The starting design is an antibody Fv modelled against the copper chaperone CopZ from Sporomusa. Its heavy chain sits mostly on target loops, and its light chain lies against a helix.

Target: MGPRYMIDNSKINFTLTVEGMTCEHCKNTVESKIIALYGVDSAVADLATKTLKVDFDPNCITLRDIMAAISEEGYSADL

Starting design: VH: EVQLVESGGGLVKPGGSLRLSCAASGYSIDDFAIHWVRQAPGKGLEWIGYIYLGAGKTHYNEKFKTRFTISVDKAKNSAYLQMNSLRAEDTAVYYCTRREDRITAFEYWGQGTLVTVSS VL: DIQMTQSPSSLSASVGDRVTITCRASEDIYGLAAWYQQKPGKVPKLLIYDANKLQTGVPSRFSGTGSGTDYTLTISSLQPEDVATYFCQQALERPLTFGQGTKLEIK

Here is the predicted structure of the unmutated complex.
């Protein structure tokens, strides 16, 4: 397990709406980008709802960092 | 019980240096980021930065990045704020603080230590 | 940086009054707002996190609401021990920033 793995209960759960995520490739791209961020424990996208559920460690990363990473892939994130 | 205790504040002349300490107890300092926040007399709160030893992360408010350094001594379960090139506007009570599990806000605060920068 | 602007800067109210303090963020903070109480000579105490979640041990007369850029702390029935300065804080991005404070006094 990599250094982004956390033992304590300081992790935060959010569901983001991701605009532009319309296909399985889009889903996989967003999931892969976000799970690779240091401090993210899980990232699960759902094409039907156009959502991304993320669990992250606020000691490592902010919601802004996650939203910026989605934007880098050409998508738009909102709550 | 989680406790944070600051020490090392005092009077220092402009241009001087001072190191503040934050002794943590009731948990391992590896498990949470330790933040430093200051409050000038009669003023609001200003975030300085944090260190999270468990993840090897340190972030600073850009305002302080060139003059202030945050560090941790795991063996002493303590964090430090090294302040250099101090100015009159750095006069403040300095707090170390920590989040609670699964929230983004600061639940645990030390009592604060006063730093006065004056000629 | 995200600016947090509190309103009013100070207010005076009677015991039993409903008190409302407002915080405006310079941009959407997606509900990542916290409220702190600081009594004279004391350290800040967390009241509300994530806009509307009451911290453990905080009296139920305190509540928070808001979304987007506008957030509100409400005290439903002011008590004498509520004399303090109140601060909001955004947790969306670094640097973490606080409102300038609202000083609450009893008439």
């Amino acid at each position: 397990m990599g250094p982004r793995y956390m033992i304590d209960n300081s992790k935060i759960n959010f569901t983001l709406t991701v605009e532009g995520m319309t296909c399985e490739h889009c889903k996989n791209t967003v999931e892969s980008k976000i799970i690779a961020l240091y401090g993210v424990d899980s990232a699960v996208a759902d094409l039907a709802t156009k959502t991304l559920k993320v669990d992250f460690d606020p000691n490592c990363i902010t919601l802004r960092d996650i939203m910026a990473a989605i934007s880098e892939e050409g998508y738009s994130a909102d709550l | 019980e989680v406790q944070l205790v600051e020490s090392g504040g005092g009077l220092v002349k402009p241009g001087g240096s001072l190191r503040l300490s934050c002794a943590a107890s009731g948990y391992s300092i590896d498990d949470f980021a330790i933040h430093w926040v200051r409050q000038a007399p009669g003023k609001g709160l200003e975030w300085i930065g944090y260190i999270y030893l468990g993840a090897g992360k340190t972030h600073y408010n850009e305002k302080f990045k060139t003059r202030f350094t945050i560090s941790v001594d795991k063996a002493k379960n303590s964090a430090y704020l090294q302040m250099n090139s101090l100015r009159a506007e750095d006069t403040a009570v300095y707090y170390c603080t920590r989040r609670e599990d699964r929230i983004t806000a600061f639940e645990y605060w030390g009592q604060g230590t006063l730093v006065t920068v004056s000629s | 940086d995200i600016q947090m602007t509190q309103s009013p800067s100070s207010l005076s109210a009677s015991v039993g009054d409903r008190v409302t303090i407002t915080c405006r963020a310079s941009e959407d903070i997606y509900g990542l707002a916290a409220w702190y109480q600081q009594k004279p000579g004391k350290v800040p105490k967390l009241l509300i996190y994530d806009a509307n979640k009451l911290q453990t041990g905080v009296p139920s007369r305190f509540s928070g609401t808001g979304s987007g850029t506008d957030y509100t702390l409400t005290i439903s029935s002011l008590q004498p021990e509520d004399v303090a300065t109140y601060f909001c804080q955004q947790a969306l991005e670094r640097p973490l920033t606080f409102g300038q404070g609202t000083k609450l006094e009893i008439k």

Structures and effects on binding are all computed predictions, not measurements. Binder residues carry H: (heavy) or L: (light) and are numbered sequentially along each chain; target residues have no prefix.

H:Ala33, H:Tyr50, H:Tyr52 and H:Arg99 gather around the loop from Pro58 to Cys60, while CDR-H3 also reaches Asn9, Lys11 and Ile12. L:Tyr30, L:Leu32 and L:Leu92 cover a hydrophobic patch formed by Phe14, Leu63, Met67 and Leu79. Beside it, L:Glu27 and L:Glu93 form salt bridges with Arg64, as L:Arg94 does with Asp65.

## Step 1: Two larger side chains

What does H:p.Tyr52Trp + H:p.Asp101Glu do to the starting design?

The pair is expected to reduce affinity sharply. H:Tyr52 rests against Asn59 and Cys60, and H:Asp101 against Asn9, but the variant cannot be placed reliably. Either larger residue may crowd its loop.

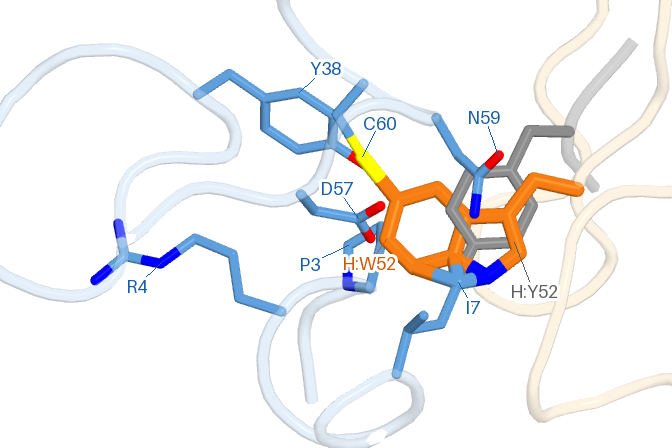
H:p.Tyr52Trp near Tyr38, Asn59 and Cys60, with the old side chain gray, the new one orange and target residues blue. These views use one predicted model apiece and draw its polar contacts as dashes; some don't hold up in repeat predictions, and the text doesn't count them.

## Step 2: Trimming CDR-H2

How does H:p.Tyr52Phe + H:p.Ala55Gly fare?

It is expected to enhance affinity and becomes the running best. Without its hydroxyl, the ring still meets Asn59 and Cys60. H:Gly55 only grazes Tyr38 and H:Lys57 leaves it, but the H:Gly54 backbone gains a hydrogen bond to it. H:Asp101 and H:Arg102 lose contacts with Asn9, and the arginine picks up Ser10. Glycine may let the loop settle differently, though neither mutation is tested alone.

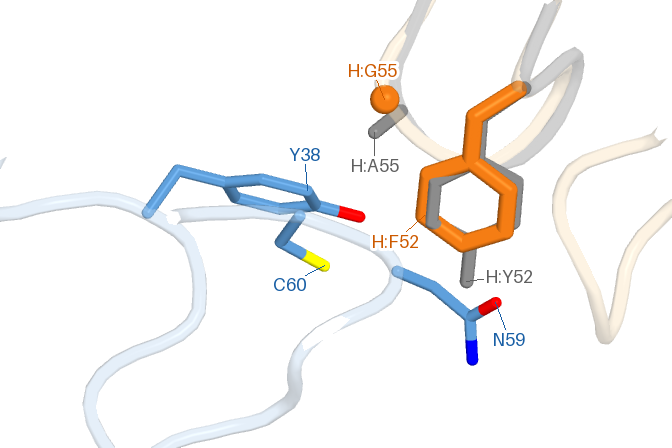
H:p.Tyr52Phe + H:p.Ala55Gly beside Tyr38, Asn59 and Cys60, with the old binder laid onto the new pose.

## Step 3: A charge in CDR-L1

What follows from L:p.Tyr30Arg?

This mutation is expected to reduce affinity greatly. The tyrosine lies against Met67 and Leu79, and with arginine no dependable pose emerges. A flexible, charged side chain probably suits these nonpolar neighbours poorly.

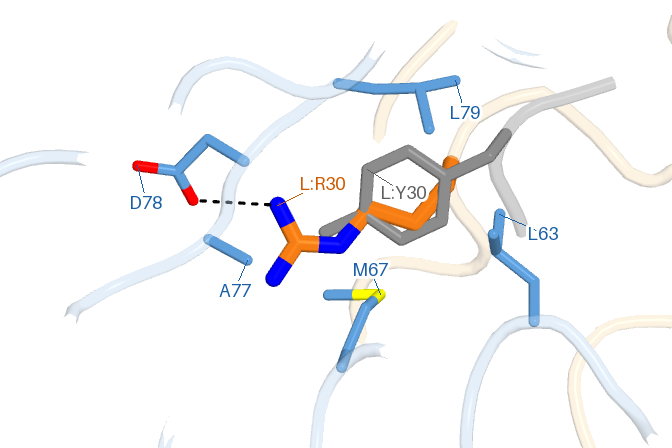
L:p.Tyr30Arg beside Leu63, Met67, Asp78 and Leu79.

## Step 4: Valine and lysine in CDR-H2

Where does H:p.Tyr50Val + H:p.Gly54Lys lead?

The combination is expected to reduce affinity. H:Tyr50 brushes Asn59 and Cys60 in the running best, whereas the shorter valine makes no lasting contact. H:Lys54 keeps the backbone hydrogen bond to Tyr38, and H:Arg102 loses Ser10. The cost could lie in the missing ring or in lost glycine flexibility.

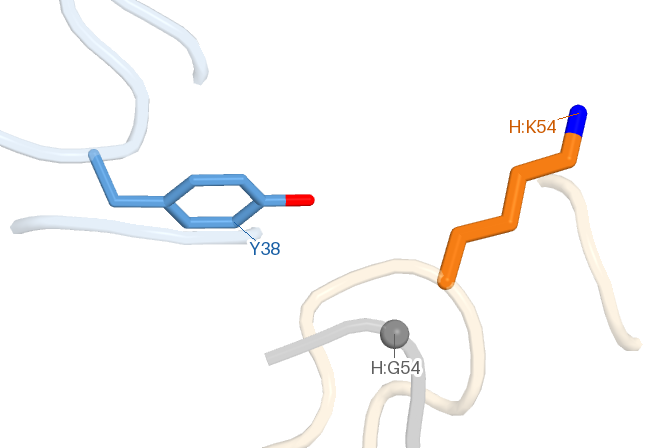
H:p.Gly54Lys next to Tyr38.

## Step 5: Light-chain acids

What happens with L:p.Glu27Asp + L:p.Leu92Glu?

Together they are expected to reduce affinity steeply. Beforehand, L:Glu27 pairs with Arg64, while L:Leu92 presses against Leu63 and Arg64 and shares a backbone hydrogen bond with the latter. The variant's placement is uncertain. Aspartate may be too short for the salt bridge, and glutamate may bury a charge against Leu63.

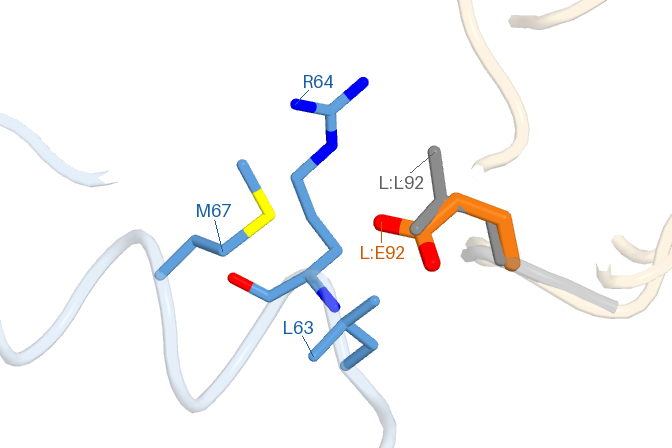
L:p.Leu92Glu near Leu63, Arg64 and Met67, laid onto the earlier pose.

## Step 6: Alanine in CDR-L3

And L:p.Leu92Ala on its own?

It is expected to reduce affinity greatly, and yields no trustworthy pose. Alanine could in principle keep the backbone bond to Arg64, so the result suggests that leucine's side-chain contact with Leu63 and Arg64 matters in itself.

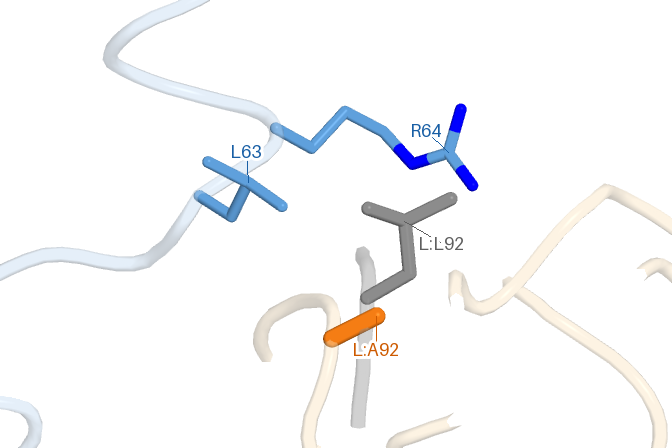
L:p.Leu92Ala beside Leu63 and Arg64.

## Step 7: Two nonpolar replacements

How does L:p.Tyr30Met + L:p.Glu93Ile compare with the running best?

This step is expected to reduce affinity by a wide margin. It removes both the ring over Met67 and Leu79 and an acid paired with Arg64. Either loss could be responsible, and the new contacts cannot be read reliably.

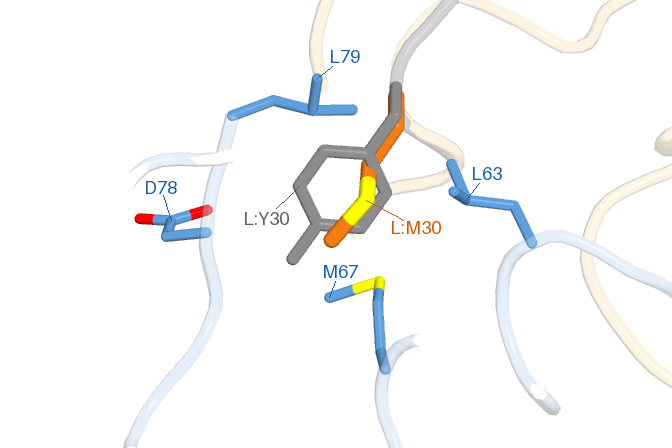
L:p.Tyr30Met near Leu63, Met67 and Leu79, laid onto the earlier pose.

## Step 8: Both CDR3 loops

What comes of H:p.Arg102Gly + L:p.Leu92Phe?

The pair is expected to enhance affinity, and both mutations carry forward. H:Arg102 lies against Ser10, Lys11 and Asp57, whereas glycine only skims Ser10 through Ile12. L:Phe92 retains leucine's contacts and adds Met67, while L:Tyr30 gains Leu63 and Asp78. Fuller coverage of the hydrophobic patch is a plausible reason, but the glycine may also contribute.

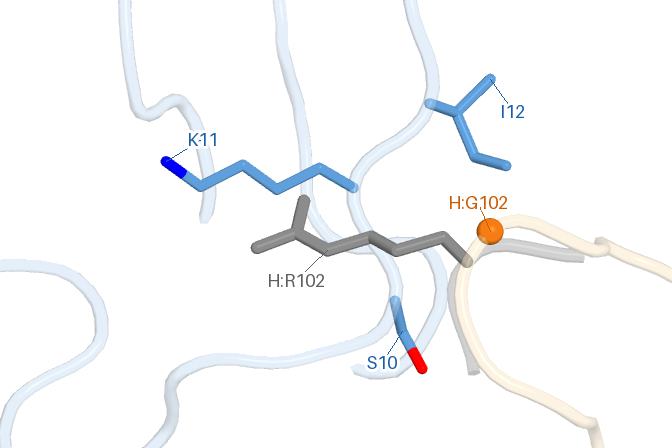
H:p.Arg102Gly beside Ser10, Lys11 and Ile12, with the old binder laid onto the new pose.

## Step 9: A branched residue in CDR-L1

What is the effect of L:p.Tyr30Ile?

Isoleucine is expected to reduce affinity sharply. It still reaches Leu63, Met67 and Leu79 but loses Asp78, and the backbone bond between L:Phe92 and Arg64 disappears. Hydrophobicity alone seems insufficient here; the tyrosine ring may also help seat CDR-L3.

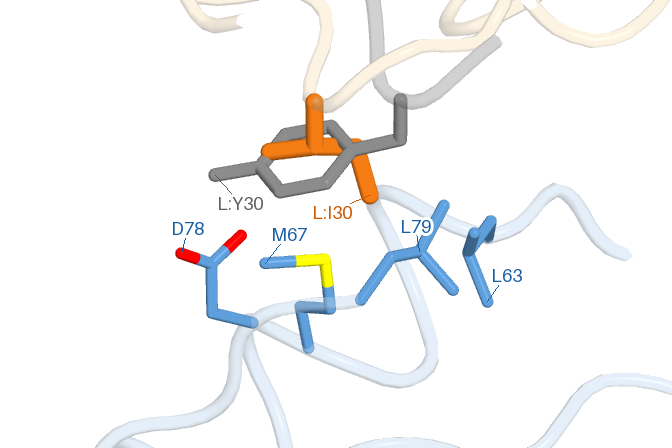
L:p.Tyr30Ile among Leu63, Met67, Asp78 and Leu79.

## Step 10: A ring in CDR-L1

How does L:p.Leu32Phe turn out?

It is expected to leave affinity about the same, so leucine stays. Both side chains contact Phe14 and Leu63, suggesting that the ring fits without adding anything useful.

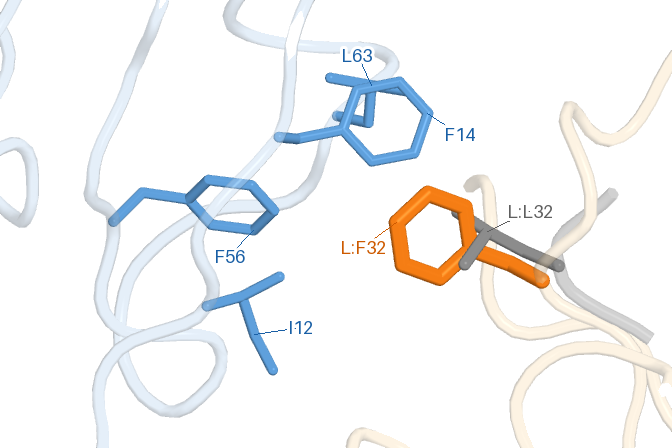
L:p.Leu32Phe near Ile12, Phe14, Phe56 and Leu63.

## Step 11: Methionine in CDR-H3

What about H:p.Ile103Met?

This mutation is expected to enhance affinity and joins the running best. Old and new residues alike make only glancing contact with Ile12 and Pro58, and L:Tyr30 loses Asp78. The contacts do not explain the gain.

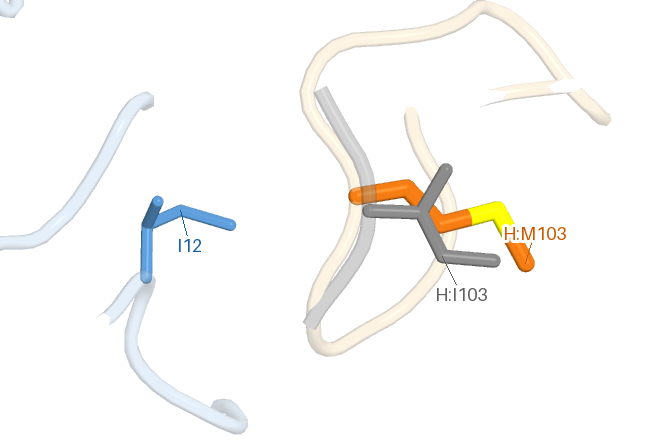
H:p.Ile103Met next to Ile12.

## Step 12: Aromatics on both chains

What does H:p.Asp30Phe + L:p.Phe92Trp bring?

The two are expected to reduce affinity greatly. H:Asp30 has no stable target partner, whereas L:Phe92 fits against Leu63, Arg64 and Met67. Tryptophan may overfill that site, but the variant has no reliable pose, and the heavy-chain mutation could share the blame.

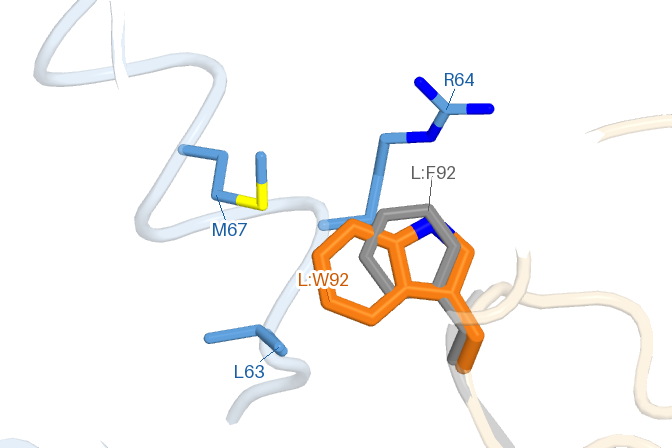
L:p.Phe92Trp near Leu63, Arg64 and Met67, laid onto the earlier pose.

## Step 13: Removing two polar groups

How does the design respond to H:p.Thr58Ile + H:p.Glu107Ala?

Affinity is expected to stay roughly level, and neither mutation is kept. Neither position engages the target consistently, before or after. Elsewhere, H:Lys57 gains Tyr38 and Cys60 and L:Tyr30 regains Asp78, perhaps offsetting the loss of the H:Gly54 hydrogen bond to Tyr38.

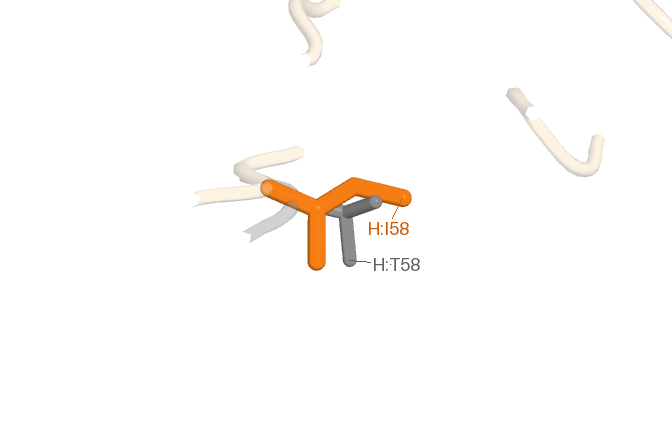
H:p.Thr58Ile, with no target residue close enough to draw.

## Step 14: A methyl group in CDR-H1

What does H:p.Ala33Gly change?

It is expected to reduce affinity. The backbone hydrogen bond to Asn59 survives, but alanine's close packing against that residue goes. H:Tyr50 now leans on Asn59, apparently without making up for the missing methyl group or a looser backbone.

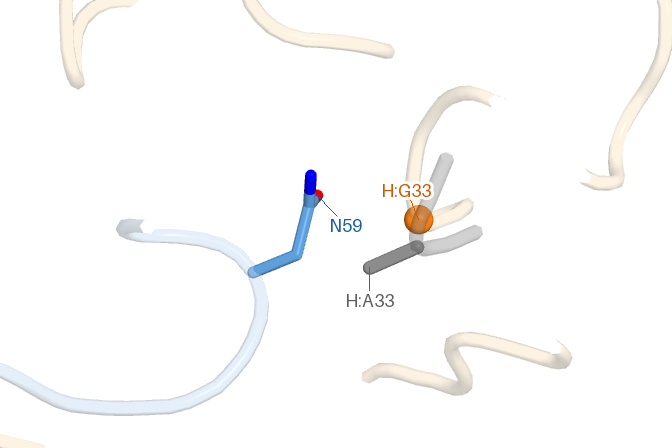
H:p.Ala33Gly beside Asn59.

## Step 15: Hydroxyls in both CDR1 loops

What results from H:p.Asp31Thr + L:p.Leu32Tyr?

This pairing is expected to reduce affinity steeply. In the running best, the H:Asp31 backbone bonds to Asn9 and L:Leu32 meets Phe14 and Leu63; the variant finds no convincing placement. Since phenylalanine is tolerated in place of that leucine, burying tyrosine's hydroxyl may be costly, although the threonine cannot be ruled out.

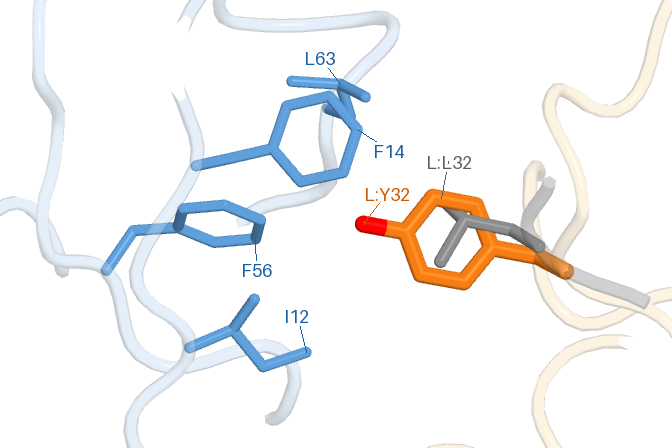
L:p.Leu32Tyr near Ile12, Phe14, Phe56 and Leu63.

## Step 16: Tryptophan and isoleucine

How does H:p.Phe52Trp + L:p.Leu32Ile fare?

It is expected to reduce affinity sharply. H:Phe52 sits on Asn59 and Cys60, and L:Leu32 on Phe14 and Leu63, but their replacements cannot be positioned with confidence. The same tryptophan appears in step 1, which suggests crowding, yet it is never tested alone, and isoleucine's branching may also fit poorly.

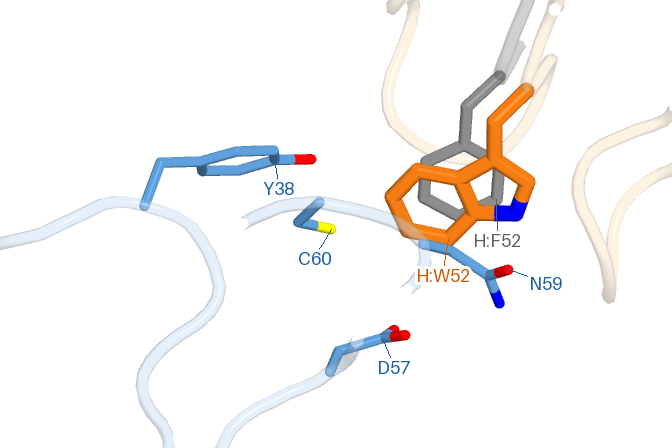
H:p.Phe52Trp near Tyr38, Asp57, Asn59 and Cys60.

## What does this target want from a binder?

The overall best comes from step 11 and carries H:p.Tyr52Phe + H:p.Ala55Gly + H:p.Arg102Gly + H:p.Ile103Met + L:p.Leu92Phe. Together these are expected to enhance affinity greatly over the start.

Final design: VH: EVQLVESGGGLVKPGGSLRLSCAASGYSIDDFAIHWVRQAPGKGLEWIGYIFLGGGKTHYNEKFKTRFTISVDKAKNSAYLQMNSLRAEDTAVYYCTRREDGMTAFEYWGQGTLVTVSS VL: DIQMTQSPSSLSASVGDRVTITCRASEDIYGLAAWYQQKPGKVPKLLIYDANKLQTGVPSRFSGTGSGTDYTLTISSLQPEDVATYFCQQAFERPLTFGQGTKLEIK

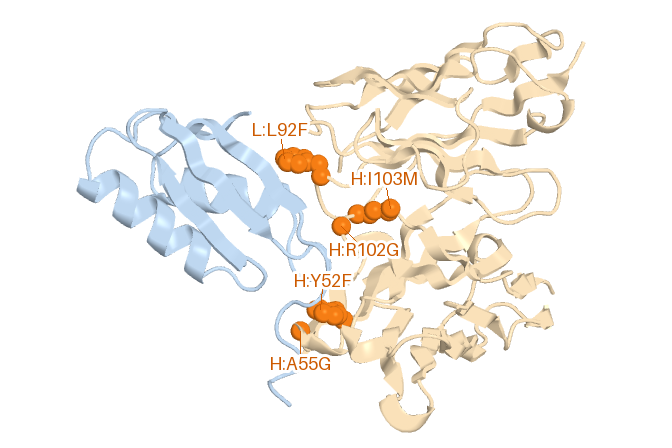
The final complex, with the target pale blue, the binder pale orange and side chains that differ from the start as orange spheres.

On the hydrophobic patch, the predictions favor L:Tyr30 and L:Phe92 over Leu63 and Met67, with L:Leu32 or a phenylalanine against Phe14. The best design keeps L:Glu27 and L:Glu93 paired with Arg64, and L:Arg94 with Asp65, though no step isolates these salt bridges.

Around Asn59, they favor the small side chain of H:Ala33 and the rings of H:Tyr50 and H:Phe52. Backbone hydrogen bonds also hold the final model together, including H:Gly54 to Tyr38, H:Gly102 to Ser10 and L:Phe92 to Arg64. H:Gly55 and H:Gly102 are each favored as part of a pair, and H:Met103 on its own.

The predictions argue against replacing L:Tyr30 with a nonaromatic residue, shrinking L:Phe92 to alanine or removing the methyl of H:Ala33. Less certainly, because the evidence comes from paired mutations, they disfavor new polar groups on the hydrophobic patch and tryptophan in place of H:Phe52 or L:Phe92.